# Binding a helical patch on a Donghicola oxidase

The surface this binder covers is largely helical, with exposed nonpolar side chains, a glycine that leaves room for a bulky partner, and aspartates on the helix and a nearby loop. It belongs to a putative pyridoxamine 5'-phosphate oxidase from Donghicola.

Target sequence: MSEATHVSLSALLDLGWGRLLAGAQSRDAAARHPTLATFGLSGWPEMRSVVLRGVNPDAGTLEVHTDVASEKVSELREAPNAGLHVWDPSASLQIRLRGKMKERPRKELPPIWEAVPDQARKVYGGHPYPGYAIQSPYDHTDDPQLDRFAVLKFEVAEIELLLIEADKHKRALYRRVNGFAGQWLAP

Starting minibinder, 63 residues: SGSADDIKNPKLRKVAKKFVKDAKKKKKLMTKYTAKVDGENYVIYISPSGMVFVFKQDDDDDD

Computed backbone of the complex, before any changes:
């Protein structure tokens, strides 16, 4: 094994953060639309794609925007433990995040809302509320409102990375409690 | 992702190499830089080990 092919725990973590940053910076990035897993109110696991809007590696946090009336917000209010999942085919990397996802305080939202382009605001104010039954796919209207806008902040407790390689896959787990130092796992 | 040497645009590569030298002095997991090259705005993140992530800014982007 040459030094050129060796990846360290810290380099693999840097790659993981870099792919997440791509999600916040580019709409074409694999991490733009991670899957958010929540505890369903009826006891089922619930999953949906969300749009990744912010990543702060030094703080270990991510942010997404959503409609406050959505089922995911109700679910997270009852049980804030959540998962985020990304498959990034261009990096051959699976990213699994575990942490708590909570609403930012409403008093912090006006400047964030003002920065959202008008076209993007349309998804924060649908009628009827997201998930309600309708008779045709066109039986809904948009009324974008700050009161419907929510910013969810995800505080990462664990990062698990699986790097797919031709010879040996590499799997590592990083925990906030020890500063994301990392440890190798069997793939 | 990768090293600054993998950047195809020579002007951007030169700027990124300067940022890599600066980023290695920082106590940050990722250091953010901005640059304007050939009329395009870029955001560049660099790890302490010199790993480079380059994003072209698109101000009228989606979502």
């Amino acid at each position: 094994m040459s030094e050129a092919t060796h990846v360290s725990l810290s380099a693999l973590l840097d790659l993981g953060w870099g792919r997440l940053l791509a999600g916040a910076q580019s709409r074409d990035a694999a991490a733009r639309h991670p899957t958010l897993a929540t505890f369903g109110l009826s006891g089922w696991p619930e999953m949906r794609s969300v749009v990744l809007r912010g990543v702060n590696p030094d703080a270990g946090t991510l942010e997404v925007h959503t409609d406050v009336a959505s089922e995911k917000v109700s679910e997270l209010r009852e049980a804030p433990n959540a998962g985020l999942h990304v498959w990034d085919p261009s990096a051959s990397l699976q990213i699994r995040l575990r942490g708590k996802m909570k609403e930012r305080p409403r008093k912090e939202l006006p400047p964030i809302w003002e920065a959202v382009p008008d076209q993007a605001r349309k998804v924060y104010g649908g009628h009827p509320y997201p998930g309600y039954a309708i008779q045709s796919p066109y039986d809904h209207t948009d009324d974008p409102q700050l009161d419907r806008f929510a910013v969810l902040k995800f505080e990462v407790a664990e990062i698990e990375l699986l790097l797919i390689e031709a010879d040996k896959h590499k799997r590592a787990l990083y925990r906030r409690v020890n500063g994301f130092a990392g440890q190798w796992l069997a793939p | 992702s990768g090293s600054a040497d993998d950047i195809k645009n020579p002007k951007l590569r030169k700027v990124a190499k300067k940022f890599v030298k600066d980023a290695k002095k920082k106590k940050k997991l990722m250091t953010k830089y901005t640059a304007k090259v050939d009329g395009e705005n870029y955001v560049i993140y660099i790890s302490p080990s010199g790993m480079v992530f380059v994003f072209k800014q698109d101000d009228d982007d989606d979502d």

The binder's strands lay M30, Y45, M51, F53 and F55 against the target between A11 and Q25. A binder loop meets target P57 and D58, and the acidic tail pairs with target R32. All structures and changes in binding here are computed, not measured. Mutations always refer to the binder, and each design is compared with the current lead, initially the starting sequence.

## 1. D6->S/K26->S/D62->N

Which word fits the predicted binding of D6->S/K26->S/D62->N: stronger or weaker?

Neither; it is about equal, and the starting design remains the lead. Loop positions 6 and 26 have no stable target contact before or after. Neutral N62 gives up a salt bridge to target R32 and only grazes R27, suggesting that this bridge is dispensable.

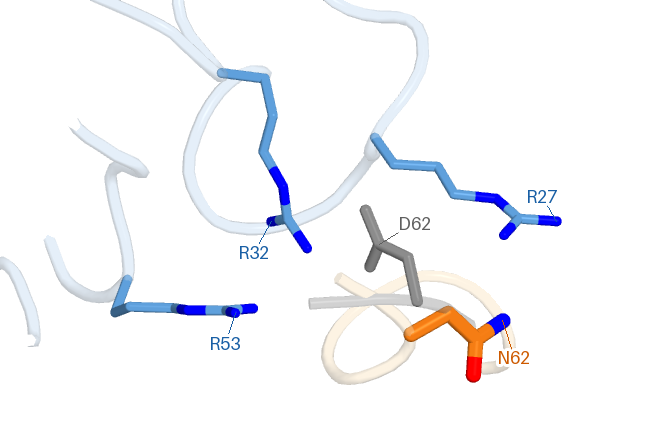
D62->N is shown with the old side chain in gray, the new one in orange, and target R27, R32 and R53 in blue. Throughout, dashed lines are the polar contacts of just the one model drawn; the description keeps to bonds found in a majority of the models.

## 2. S1->L/F53->D/D61->Y

How would S1->L/F53->D/D61->Y change the interaction with the target?

It is predicted to weaken it, so the mutations are dropped. In the lead, binder S1 skims the target, D61 pairs with target R32, and F53, on the third strand, covers target L15 and G18. The variant cannot be placed reliably, but putting a carboxylate against that nonpolar patch is a plausible cost.

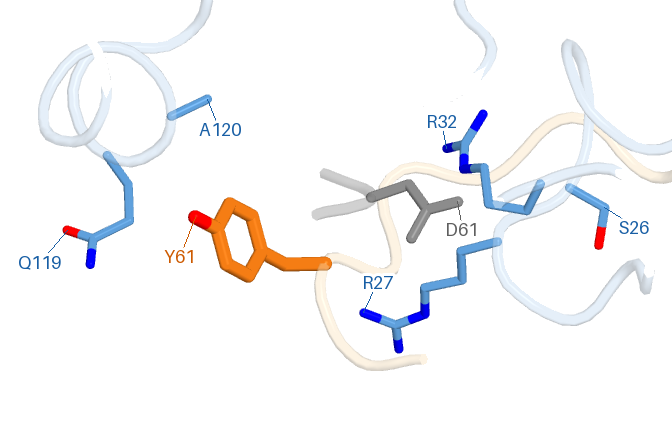
D61->Y is overlaid on the lead's pose, with target S26, R27, R32, Q119 and A120.

## 3. V43->D/S49->N/F53->Q

Does V43->D/S49->N/F53->Q enhance binding?

No, it reduces predicted binding, and the lead stands. The mutations add charge to the second strand near target Q25, replace a serine that hydrogen-bonds to target D14, and make position 53 polar again. Any of them could be responsible, and no dependable pose emerges to tell them apart.

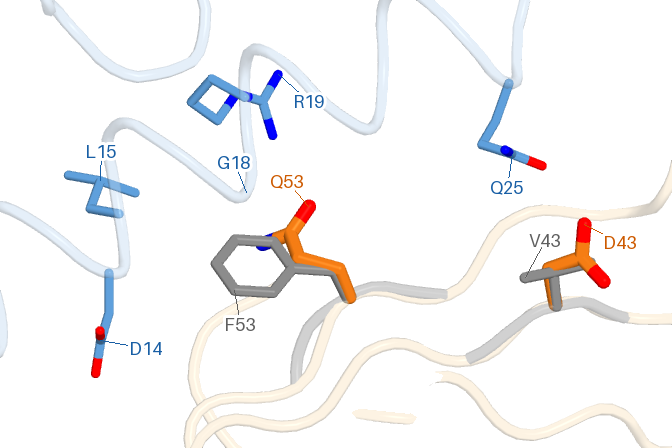
F53->Q and V43->D are overlaid on the lead's pose, with target D14, L15, G18, R19 and Q25.

## 4. F53->V/F55->V

Is F53->V/F55->V an upgrade?

No, it is a predicted downgrade and is discarded. The lead's rings cover target L15 and G18 from position 53, and A22 and Q25 from position 55. The new contacts are uncertain. Valine is hydrophobic and suits strands, so the likely problem is its shorter reach and smaller surface.

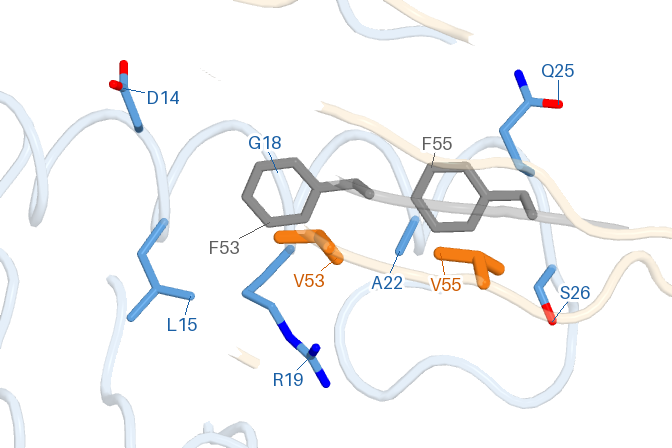
F53->V and F55->V appear with target residues including L15, G18, A22 and Q25.

## 5. F19->M/I46->V/D61->W

How does F19->M/I46->V/D61->W compare with the current lead?

It probably outperforms it, and becomes the new lead. Helix position 19 and strand position 46 make no steady target contact. In the tail, W61 trades the salt bridge with target R32 for packing against R53, H65, V116, P117 and A120. Binder D60 also gains a salt bridge to target R27, and binder D62 a hydrogen bond to target H33. The tail's new contacts may help, but no mutation is tested alone.

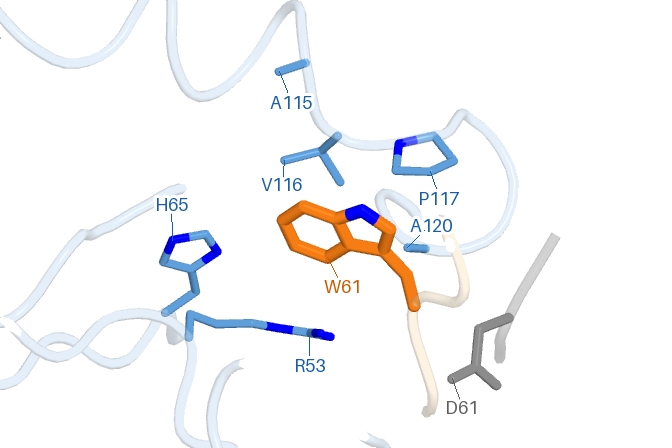
D61->W is shown with the old binder laid onto the new pose, near target R53, H65, V116, P117 and A120.

## 6. L29->A/S47->R/W61->Y

Is binding expected to be stronger or weaker with L29->A/S47->R/W61->Y?

Weaker, so the lead is unchanged. Binder L29 rests against target W17 and P57, while S47, on the second strand, hydrogen-bonds to target D14. Alanine offers less packing, arginine may crowd a site that fits serine despite its complementary charge, and tyrosine shrinks the tail's ring. Without a trustworthy pose, these remain possibilities.

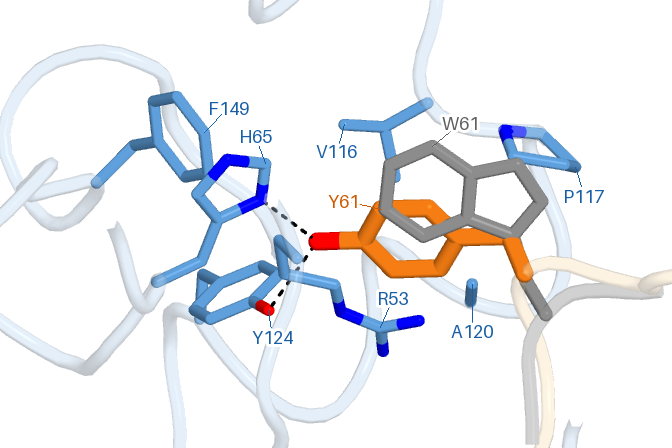
W61->Y appears with target residues including R53, H65, P117 and Y124.

## 7. I7->V

What would I7->V do to the interaction?

It likely wouldn't change it, and I7 stays. Neither side chain at this loop position keeps contact with the target, so trimming a carbon appears to matter little.

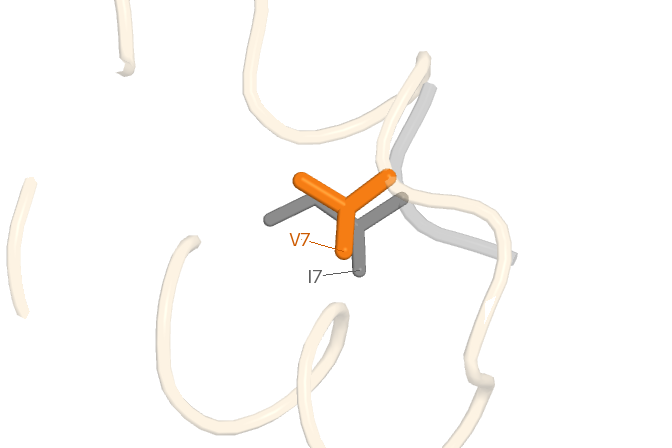
I7->V is shown with no target residue close enough to draw.

## 8. G2->N

Does G2->N enhance binding to the target?

Yes, it enhances predicted binding and is carried forward. Glycine in this N-terminal loop has no lasting target contact, and asparagine only brushes target L15. The gain belongs to this single mutation, although so faint a contact hardly explains it.

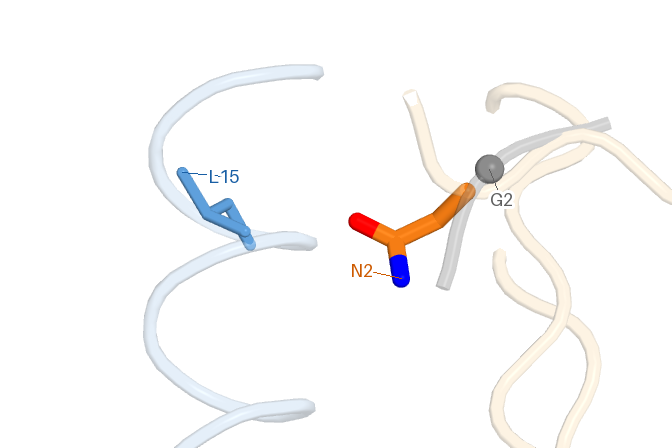
G2->N appears beside target L15.

## 9. W61->Y

Is W61->Y on its own an upgrade?

No, it is more of a predicted sidegrade, and W61 stays. Tyrosine keeps tryptophan's packing partners and adds hydrogen bonds to target H65 and Y124, plus a backbone hydrogen bond to R53. These may merely repay the cost of taking polar groups out of water. The result also points toward L29->A, S47->R or both as the trouble in design 6.

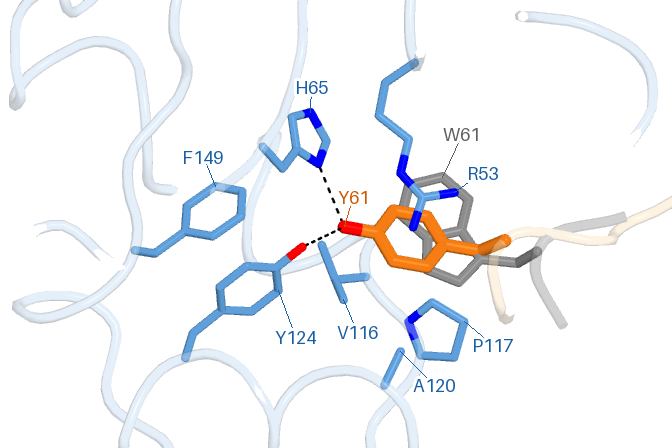
W61->Y is drawn with target R53, H65, V116, P117, A120, Y124 and F149.

## 10. P48->A/W61->D

How does P48->A/W61->D fare against the current lead?

It is predicted to outperform it, and both mutations are kept. A48 loses proline's faint contact with target D14, and D61 only skims target R32, R53 and P117. Elsewhere, binder L29 gains packing against target W17, and M30 a backbone hydrogen bond to target D58. Better seating there may account for the gain, and tryptophan's extensive packing appears unnecessary.

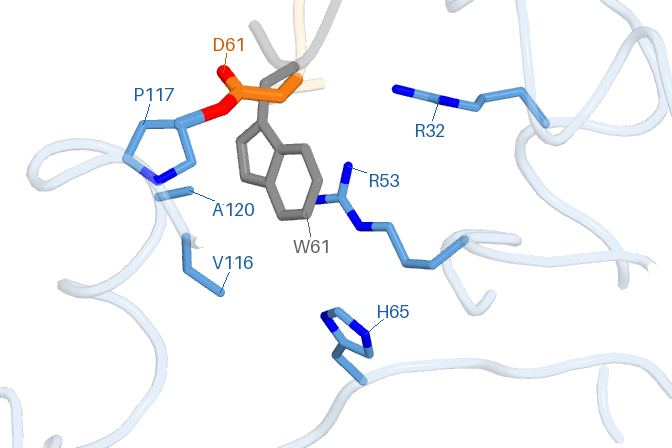
W61->D appears with target R32, R53, H65, V116, P117 and A120.

## 11. K28->T/L29->V

Stronger or weaker: which describes the modelled binding of K28->T/L29->V?

Neither; it is about equal, so the lead holds. T28 lies against target D58 as lysine does. V29 loses target W17 but retains P57 and the backbone hydrogen bond to D58. This loop may tolerate substitution because part of its grip comes from the main chain.

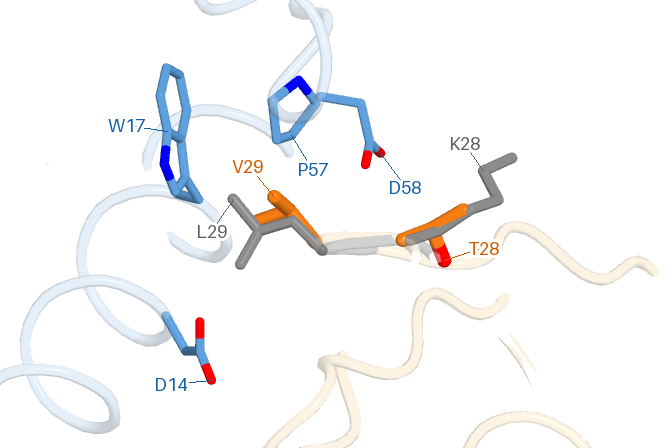
L29->V and K28->T are drawn with target D14, W17, P57 and D58.

## 12. K18->A/A48->R/S49->G/D62->N

How would K18->A/A48->R/S49->G/D62->N alter the interaction?

It is expected to strengthen it, and all these mutations enter the lead. Binder positions 18 and 48 still lack stable target contacts. G49 loses serine's hydrogen bond to target D14, and position 62 shifts from grazing target A120 to grazing Q119. The contacts do not explain the gain, though glycine might ease the turn between the second and third strands.

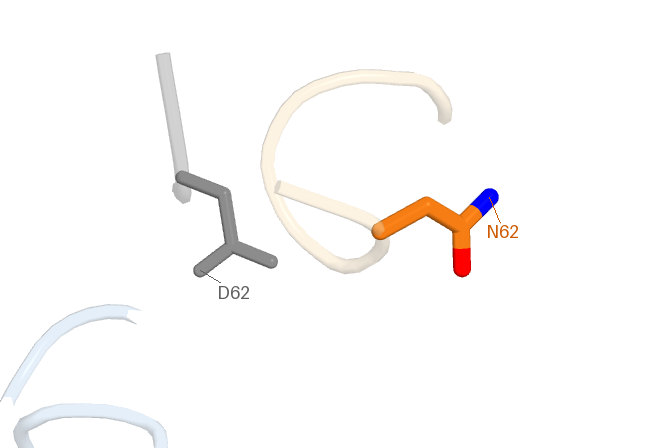
D62->N is shown with the old binder laid onto the new pose and no target residue near enough to draw.

## 13. F53->I/D63->E

Does F53->I/D63->E improve binding?

No, it greatly reduces predicted binding and is rejected. I53 still covers target G18 but loses L15, while E63 in the tail gains a salt bridge to target R32. Given the other replacements at 53, losing the ring is the likelier cause, although the contacts leave the size of the drop unexplained.

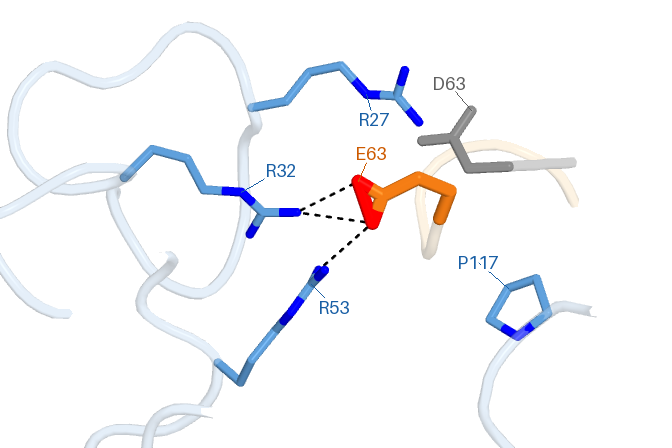
D63->E is shown with the old binder laid onto the new pose, near target R27, R32, R53 and P117.

## 14. A16->I

Does A16->I count as an upgrade?

No, it is a computed sidegrade and is not adopted. Neither residue at this position in the binder's helix steadily touches the target, so the extra hydrophobic bulk presumably adds nothing to the interface.

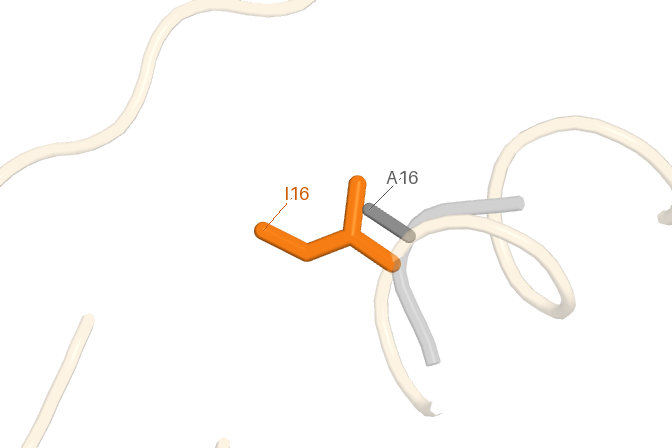
A16->I appears with no target residue within drawing range.

## 15. K27->M/F55->Y

How does K27->M/F55->Y measure up to the current lead?

It probably underperforms it, and the lead is retained. Loop position 27 just brushes target D58 either way. Y55 keeps target A22 and Q25 and hydrogen-bonds to the backbone of G18, but loses L21. Binder M30 also loses its backbone bond to target D58, and Y45 its packing against target Q25. Accommodating the hydroxyl may shift the sheet, though its effect is not isolated.

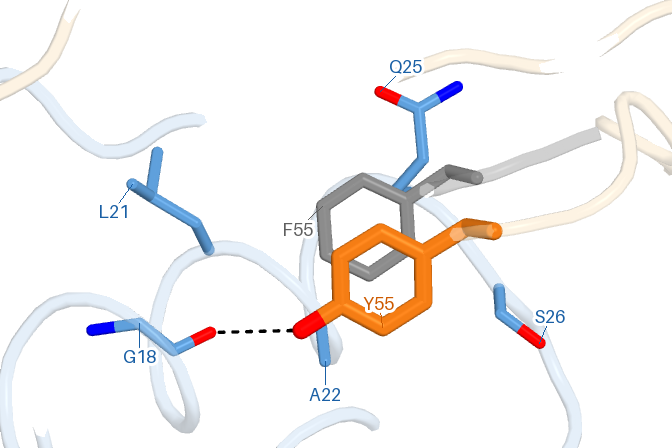
F55->Y appears with target G18, L21, A22, Q25 and S26.

## What this target wants

The best overall is design 12: SNSADDIKNPKLRKVAKAMVKDAKKKKKLMTKYTAKVDGENYVIYVSRGGMVFVFKQDDDDND

It carries G2->N/K18->A/F19->M/I46->V/P48->R/S49->G/D62->N, with position 61 back at aspartate. Its interface is modelled with confidence, and its predicted binding is far better than the starting design's, even though the main contacting side chains are unchanged.

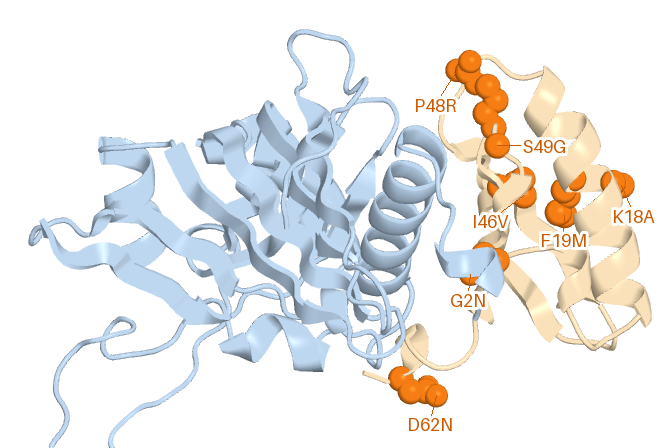
The final complex shows the target in pale blue, the binder in pale orange, and side chains that differ from the start as orange spheres.

The predictions favor a sheet bearing large, mostly nonpolar side chains. Flexible methionines fit at binder position 30, against target D14, W17, L21 and P57, and at 51, against A11, D14 and L15. Rings cover the rest: binder Y45 on target L21 and Q25, F53 on L15 and G18, and F55 on L21, A22 and Q25. M30, Y45 and M51 are never mutated, so their case rests on contacts alone.

Around this core, the favored designs keep a small hydrogen-bonding serine at 47 for target D14, and backbone bonds from 29 and 30 to target D58. Leucine or valine serves at 29, while the tail shows no consistent side-chain preference.

Above all, the predictions favor keeping phenylalanine at 53 and 55. Every design replacing either fares worse, although each carries more than one mutation. They argue against charged, polar or smaller branched residues at 53, valine or tyrosine at 55, and giving up central packing for an extra hydrogen bond or salt bridge.